Scientist: The target is the chaperone NapD from Gammaproteobacteria, possibly a single domain of it: MNSEFHISSFIVQAKPEHLEALLETLKTLTGVEIHQTSPEGKIVLTLECNNTGEISDITTAIGQMKGVLSCNMVFHQIEQEPANEHHNTNSLTLERG

The starting design is an 81-residue minibinder: SLERLLAALAATEDPDEIARIVEGVLRELERSGTQFSGEHLNMLSDLARRAKTASPSERREIIVELMALVAFAIKFVRRNN

Backbone model:
């Protein structure tokens, strides 16, 4: 069974007066990264998660947050993890960046 | 870097600057060695071209779309490198 991984990007439109509180809430969501915001209330974010159900749950939750006018997925890609998990992280035993 | 280019997109409404930023994004993706799909690369170029003839309001929407695609590219590169 292959593990799958989802990367998606979203544009959220929010009322400007709710923007700061909304950003605080969005930052608490696992897998969500906020990349840009505008004073008009547009938010560009990405979501990394492991299954389609998580995308649906998080999209629904964002759409229900106070001040959110819309939450639209712009881009979505499913990646398959390698079938074998034995590929080495690298030959250097401990380096991660 | 892609992060700096994303911030530059957020700061401009000039269609010529948008085109230069997208060219920079394409170079960064090529240099990263990732297998970013040709369809997505075409979307970047197409959005930049459309921004040149767009109305101001259409251009703002195109910029937001470009930012979402570059944000995706940032995560894609991080995941695959």
């Amino acid at each position: 069974m292959n593990s799958e991984f989802h990367i998606s990007s979203f544009i959220v439109q929010a009322k400007p007066e709710h923007l700061e509180a909304l950003l605080e809430t969005l930052k608490t969501l696992t897998g969500v990264e906020i990349h840009q915001t505008s004073p008009e209330g547009k938010i560009v974010l990405t979501l990394e998660c492991n299954n389609t159900g998580e995308i649906s749950d998080i999209t629904t939750a964002i759409g229900q947050m106070k001040g959110v006018l819309s939450c639209n997925m712009v881009f979505h890609q499913i990646e398959q993890e390698p079938a074998n998990e034995h590929h080495n992280t690298n030959s250097l035993t401990l380096e991660r960046g | 870097s892609l992060e700096r280019l994303l911030a530059a997109l957020a700061a401009t409404e000039d269609p010529d600057e948008i085109a230069r930023i997208v060219e920079g994004v394409l170079r960064e993706l090529e240099r990263s060695g990732t297998q970013f799909s040709g369809e997505h690369l075409n979307m970047l170029s197409d959005l930049a071209r459309r921004a040149k003839t767009a109305s101001p309001s259409e251009r703002r929407e195109i910029i937001v779309e470009l930012m979402a695609l570059v944000a995706f590219a940032i995560k894609f590169v991080r995941r695959n490198n």

Where do they meet?

Colleague: Mostly on the target's strands. The binder's fourth helix lies across target Ile7, Ser9, Ile11, Val44 and Val74 and reaches the acidic Glu33 and Glu48. Its first helix meets target His35 and Gln36, and its third meets target Phe75. All structures and binding changes here are computed predictions, with no laboratory measurement behind them.

Scientist: The first trial changes binder leucine 6 to arginine. This first-helix leucine rests against target His35 and Gln36. What happens?

Colleague: It underperforms in silico. Arg6 hydrogen-bonds to target His35 but leaves Gln36, and binder Ala10 and Met67 also lose contacts. Despite gains elsewhere, the bond probably cannot replace the leucine's nonpolar packing.

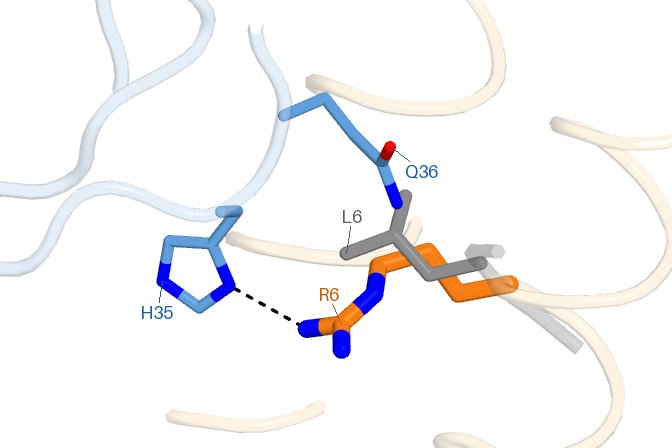
Leucine 6 to arginine near target His35 and Gln36, with the old side chain gray, the new one orange and target residues blue. Dashes in these pictures mark polar contacts in a single prediction; the discussion ignores those that don't recur across predictions.

Scientist: In the fourth helix, binder Arg79 touches target Phe5. What about arginine 79 to glutamate?

Colleague: The modelled interface deteriorates. The glutamate still reaches Phe5 but lies close to target Glu48, so repulsion between like charges is the likely cost.

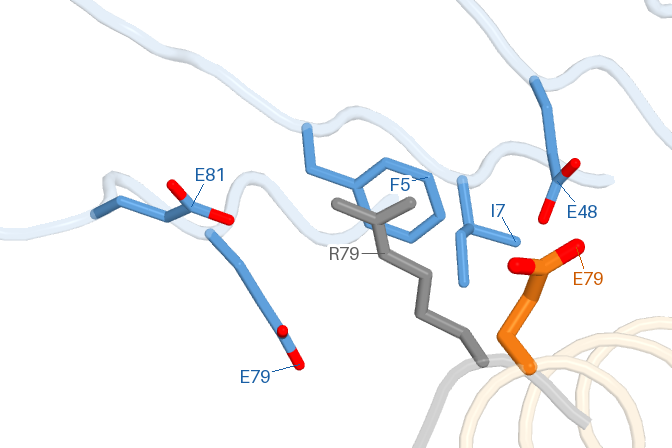
Arginine 79 to glutamate, with target Phe5, Ile7, Glu48, Glu79 and Glu81.

Scientist: Binder Ala10, in the first helix, sits against target Gln36. How does alanine 10 to isoleucine fare?

Colleague: It scores below the parent sequence. Ile10 meets target Ser38 instead, while binder Ala7 takes up Gln36. The larger side chain may nudge the helix out of place.

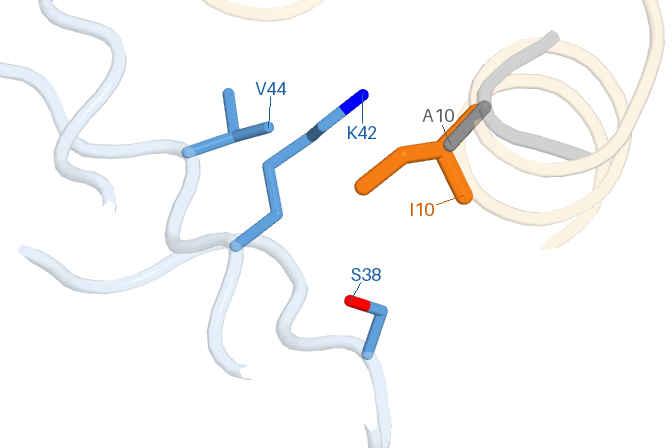
Alanine 10 to isoleucine near target Ser38, Lys42 and Val44, with the old binder overlaid on the new pose.

Scientist: And phenylalanine 72 to tyrosine? That fourth-helix ring contacts target Ile7, Phe75 and Gln77.

Colleague: The prediction is essentially unchanged. Tyr72 keeps Ile7 and Gln77 and hydrogen-bonds to target Glu79, but loses Phe75. The gain and loss may cancel, and the parent sequence stays.

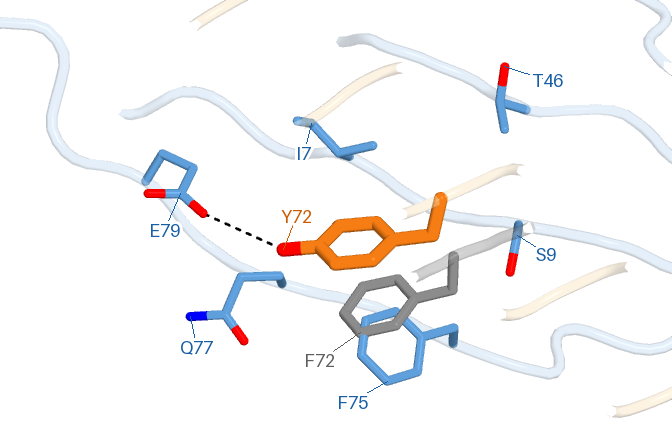
Phenylalanine 72 to tyrosine, with target Ile7, Phe75, Gln77 and Glu79.

Scientist: Beside it, binder Ala71 lies against target His35. What does alanine 71 to methionine do?

Colleague: It is predicted to impair binding severely. No reliable bound arrangement emerges, so there are no new contacts to interpret. Plausibly the helix runs too close to the target here to fit a long side chain.

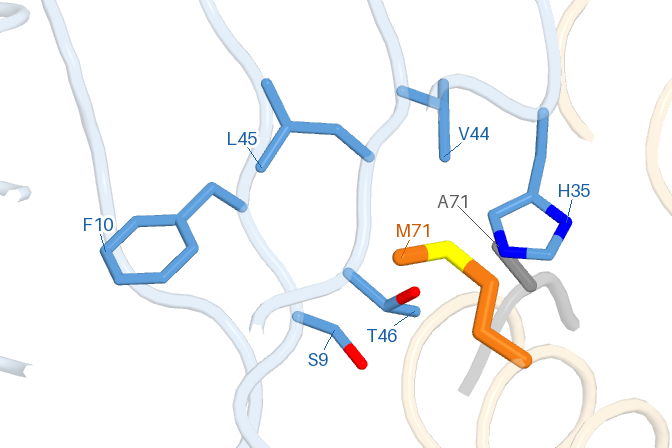
Alanine 71 to methionine, with target Ser9, His35, Val44 and Thr46.

Scientist: Binder Asn80, at the end of that helix, has no consistent contact with the target. What about asparagine 80 to arginine?

Colleague: It scores level with the parent sequence and is not kept. Arg80 forms a salt bridge with target Glu79, but a charge pair at a helix end, probably exposed to water, may be worth little.

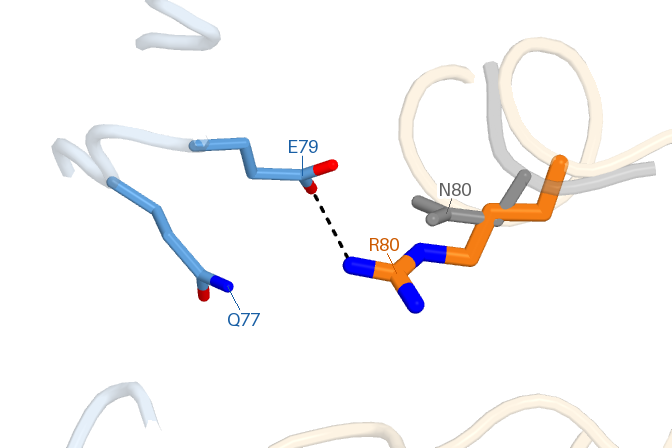
Asparagine 80 to arginine near target Gln77 and Glu79, with the old binder overlaid on the new pose.

Scientist: Binder Glu65, also in the fourth helix, only grazes target Val74. How does glutamate 65 to isoleucine do?

Colleague: It outperforms the parent sequence in silico and is carried forward. Ile65 settles against target Phe75. A hydrocarbon side chain probably suits this nonpolar patch better than a carboxylate, which prefers to stay hydrated.

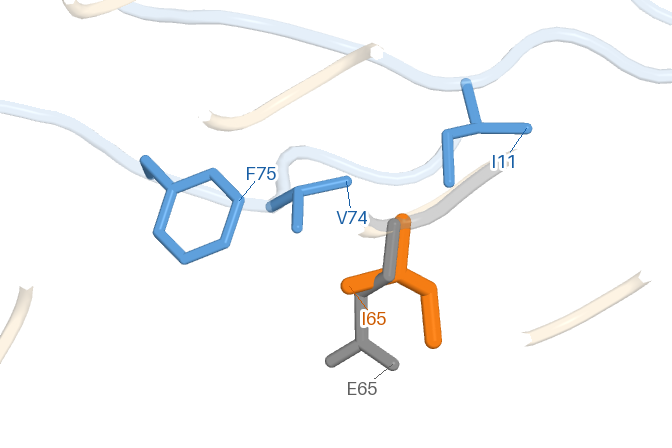
Glutamate 65 to isoleucine, with target Ile11, Val74 and Phe75.

Scientist: Further along, binder Lys75 forms salt bridges with target Glu33 and Glu48 and lies against His35, Thr46 and Glu48. What comes of lysine 75 to arginine?

Colleague: The replacement is expected to reduce affinity. Arg75 keeps both salt bridges but no longer packs against Glu48, while binder Ile74 picks up target His35. With the charge preserved, the broad guanidinium group may simply fit less well.

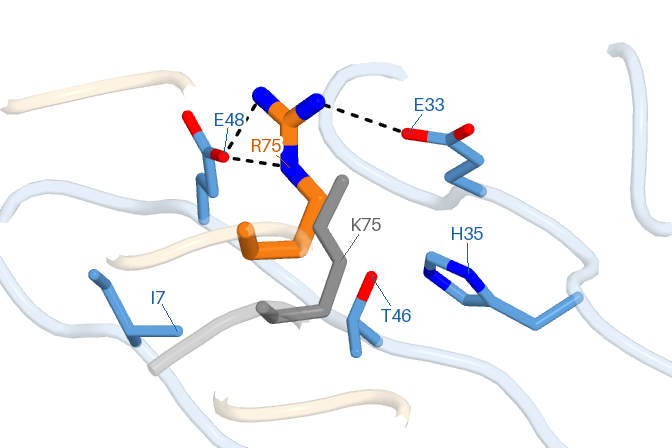
Lysine 75 to arginine, with target Glu33, His35, Thr46 and Glu48.

Scientist: And lysine 75 to leucine, starting from those same contacts?

Colleague: That scores below the parent sequence too. Leu75 touches target Ile7, Thr46 and Glu48, but the salt bridges are gone. Together, the two trials suggest that this site needs both lysine's charge and its slender shape.

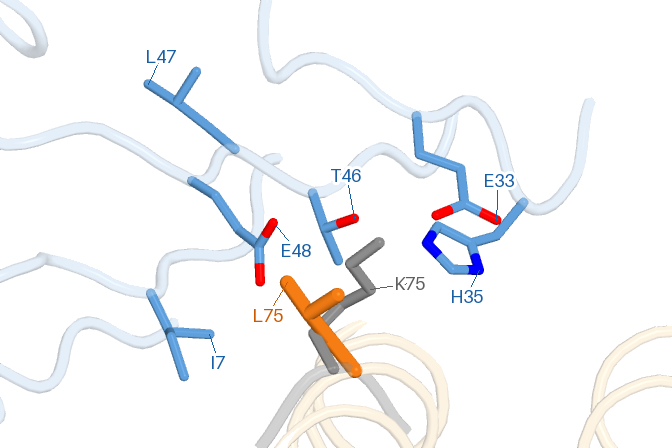
Lysine 75 to leucine, with target Ile7, Glu33, Thr46 and Glu48.

Scientist: In the third helix, binder Met43 leans on target Phe75. What about methionine 43 to glutamine?

Colleague: The modelled interface is about as good as before, so methionine stays. Gln43 maintains the contact, which suggests that a polar side chain of similar length can serve here.

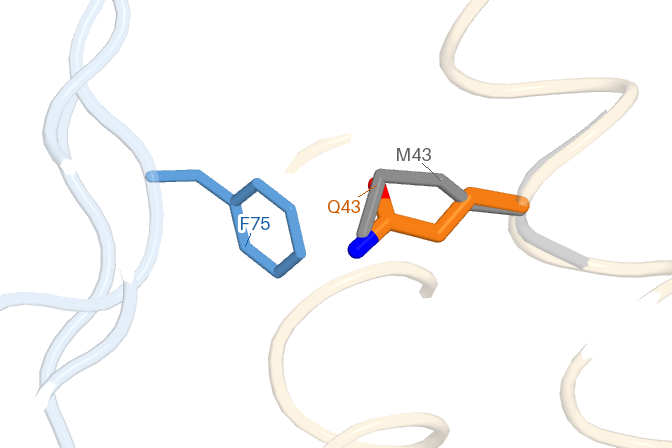
Methionine 43 to glutamine beside target Phe75, with the old binder overlaid on the new pose.

Scientist: Binder Ala68, in the fourth helix, makes a backbone hydrogen bond to target Ser9 and contacts Ile11, Val74 and Phe75. How does alanine 68 to methionine fare?

Colleague: It underperforms badly in silico. Met68 adds contacts with target Phe10 and Val44, but the hydrogen bond disappears and binder Met67 loses target Gln36. The extra bulk probably props the helix away from the strands.

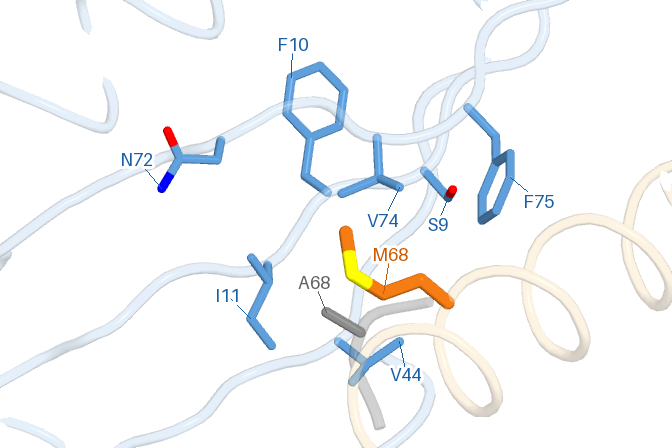
Alanine 68 to methionine, with target Ser9, Phe10, Ile11, Val44, Val74 and Phe75.

Scientist: Its neighbour, binder Leu69, touches target Phe75. What does leucine 69 to isoleucine do?

Colleague: Predicted binding hardly moves, and leucine stays. Ile69 holds the same contact, while binder Phe36 gains one with target Phe75 and binder Ala68 loses its own. The ring seems to accept either isomer.

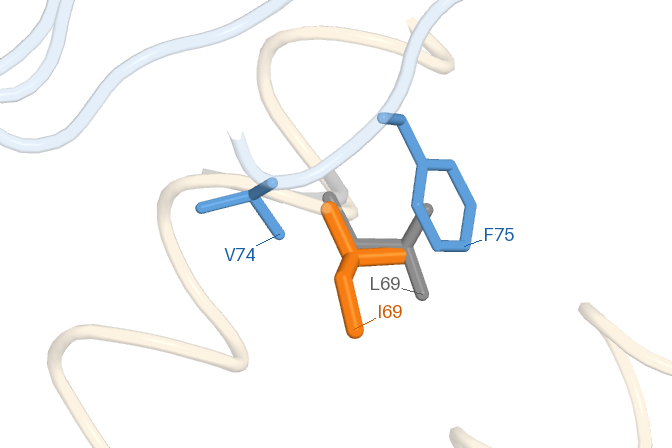
Leucine 69 to isoleucine, with target Val74 and Phe75.

Scientist: Back at binder Ala10, against target Gln36, what about alanine 10 to aspartate?

Colleague: It is predicted to impair binding. Asp10 hydrogen-bonds to Gln36 and forms a salt bridge with target Lys42, so the contacts alone don't explain the loss. Since isoleucine also falls short, alanine's small size or its strong helix preference may be what matters.

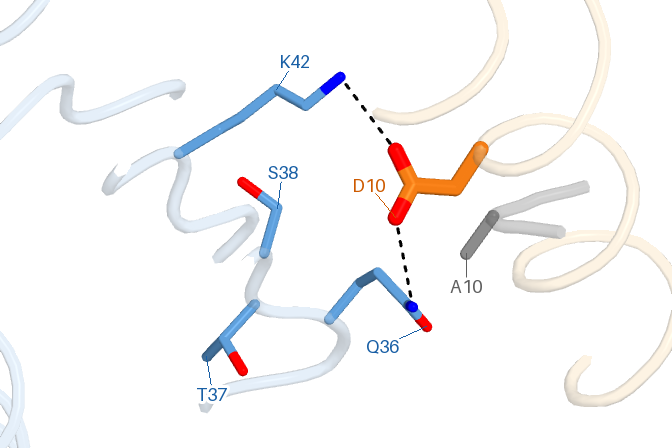
Alanine 10 to aspartate, with target Gln36, Ser38 and Lys42.

Scientist: What about alanine 68 to valine, where the binder has its backbone bond to target Ser9 and meets Ile11, Val74 and Phe75?

Colleague: The modelled interface deteriorates sharply. Val68 keeps those neighbours and adds target Val44, but the bond to Ser9 is lost again. Even a modest increase in size appears to prevent close approach.

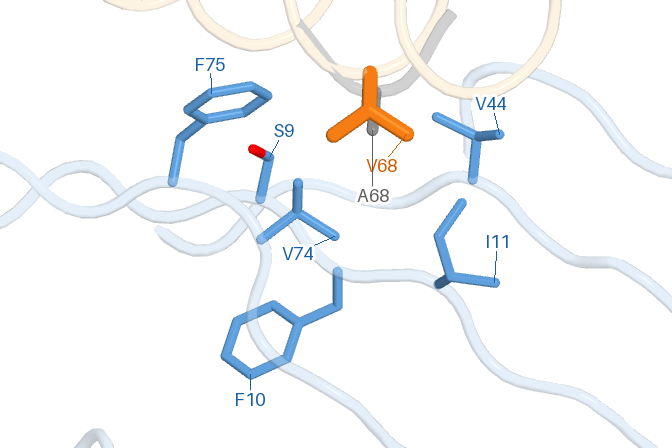
Alanine 68 to valine, with target Ser9, Ile11, Val44, Val74 and Phe75.

Scientist: Binder Ile65 now rests on target Phe75. How does isoleucine 65 to lysine compare?

Colleague: It scores below the parent sequence. Lys65 only brushes target Ile11 and Phe75. With both glutamate and lysine trailing isoleucine, nonpolar packing seems more useful here than either charge.

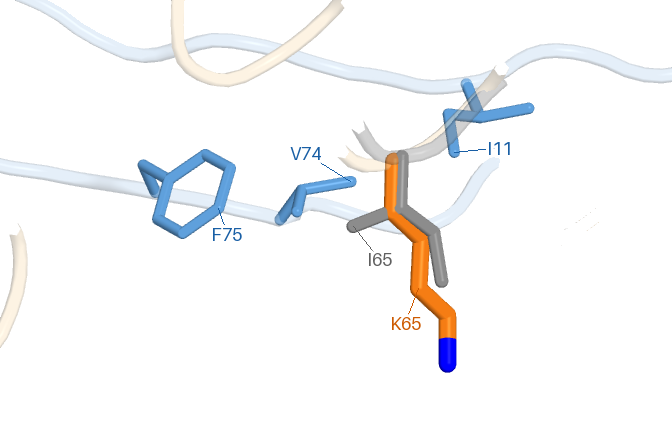
Isoleucine 65 to lysine, with target Ile11, Val74 and Phe75.

Scientist: And alanine 68 to isoleucine, at that binder position bonded to target Ser9 and flanked by Ile11, Val74 and Phe75?

Colleague: Affinity is expected to fall steeply. Ile68 touches the same residues as valine and likewise lacks the hydrogen bond, and binder Arg79 loses target Ile7. Straight or branched, the larger side chains all seem to crowd this spot.

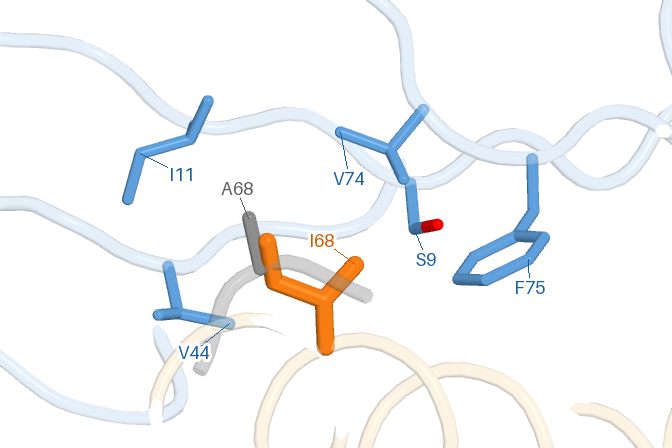
Alanine 68 to isoleucine, with target Ser9, Ile11, Val44, Val74 and Phe75.

Scientist: Binder Arg78, late in the fourth helix, forms a salt bridge with target Glu33. What about arginine 78 to lysine?

Colleague: Lysine underperforms in silico. The salt bridge survives, so the contacts offer no clear reason. Arginine's longer reach and broader hydrogen-bonding end may hold the glutamate better.

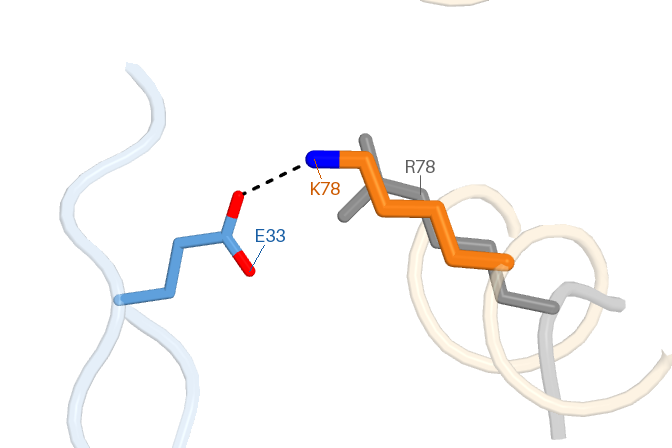
Arginine 78 to lysine, with target Glu33.

Scientist: Binder His40, in the third helix, contacts target Phe75. What happens with histidine 40 to leucine?

Colleague: The modelled interface improves greatly, and this becomes the parent sequence. Leu40 stays on Phe75, while binder Leu69 gains target Val74 and binder Ala68 loses Phe75. Exchanging a polar ring for hydrocarbon probably makes a better hydrophobic cover, though the small contact changes don't account for the size of the gain.

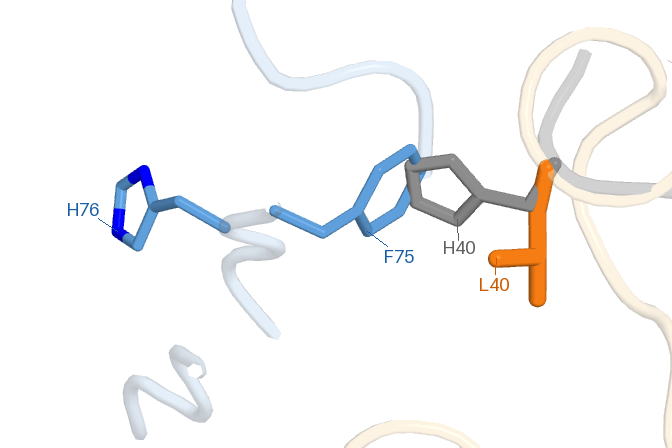
Histidine 40 to leucine, with target Phe75 and His76.

Scientist: Binder Leu69 now lies against target Val74 and Phe75. What about leucine 69 to alanine?

Colleague: It scores about the same, and leucine stays. Ala69 only skims target Ser9 and Val74, and binder Leu6 loses target His35. As isoleucine is also tolerated, this side chain may contribute little, perhaps because others already cover Phe75.

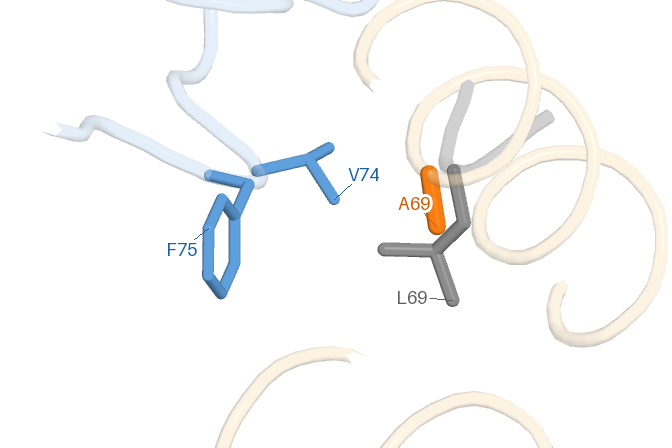
Leucine 69 to alanine, with target Val74 and Phe75.

Scientist: Which design comes out best overall?

Colleague: The one carrying glutamate 65 to isoleucine and histidine 40 to leucine. It scores far above the starting design, with a confidently predicted interface. Its sequence is: SLERLLAALAATEDPDEIARIVEGVLRELERSGTQFSGELLNMLSDLARRAKTASPSERREIIVILMALVAFAIKFVRRNN

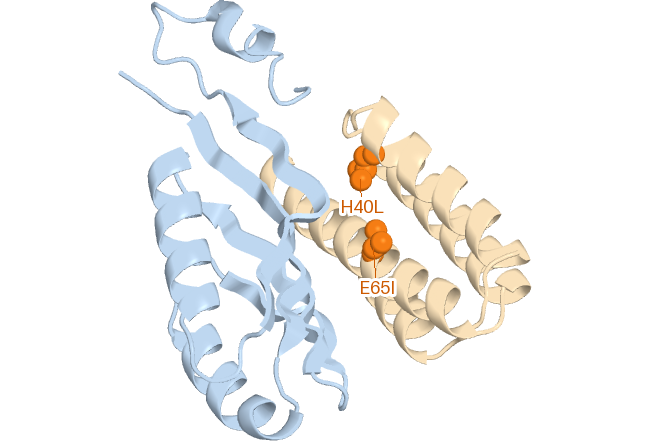
The final complex, with the target pale blue, the binder pale orange and the side chains that differ from the start as orange spheres.

Scientist: So what does this target want from a binder?

Colleague: The predictions favor a helix lying close against the strands, with alanine at binder positions 68 and 71, facing target Ser9 and His35. Around target Val74 and Phe75 they favor nonpolar side chains, above all leucine at binder position 40, along with isoleucine at 65. Target Glu33 and Glu48 are best met by binder Lys75 and Arg78, which are not interchangeable with the other basic residue. Binder Leu6 and Ala10 suit the edge at target His35 and Gln36. Binder positions 43, 69 and 80 tolerate the replacements tried, and 72 accepts phenylalanine or tyrosine.

The predictions argue most strongly against bulk at binder positions 68 and 71, and also against charge at 65 or an acid at 79, near target Glu48. An added hydrogen bond or salt bridge is no guarantee of a gain: here the predicted improvements come from nonpolar side chains beside target Phe75, with the close fit of the fourth helix left intact.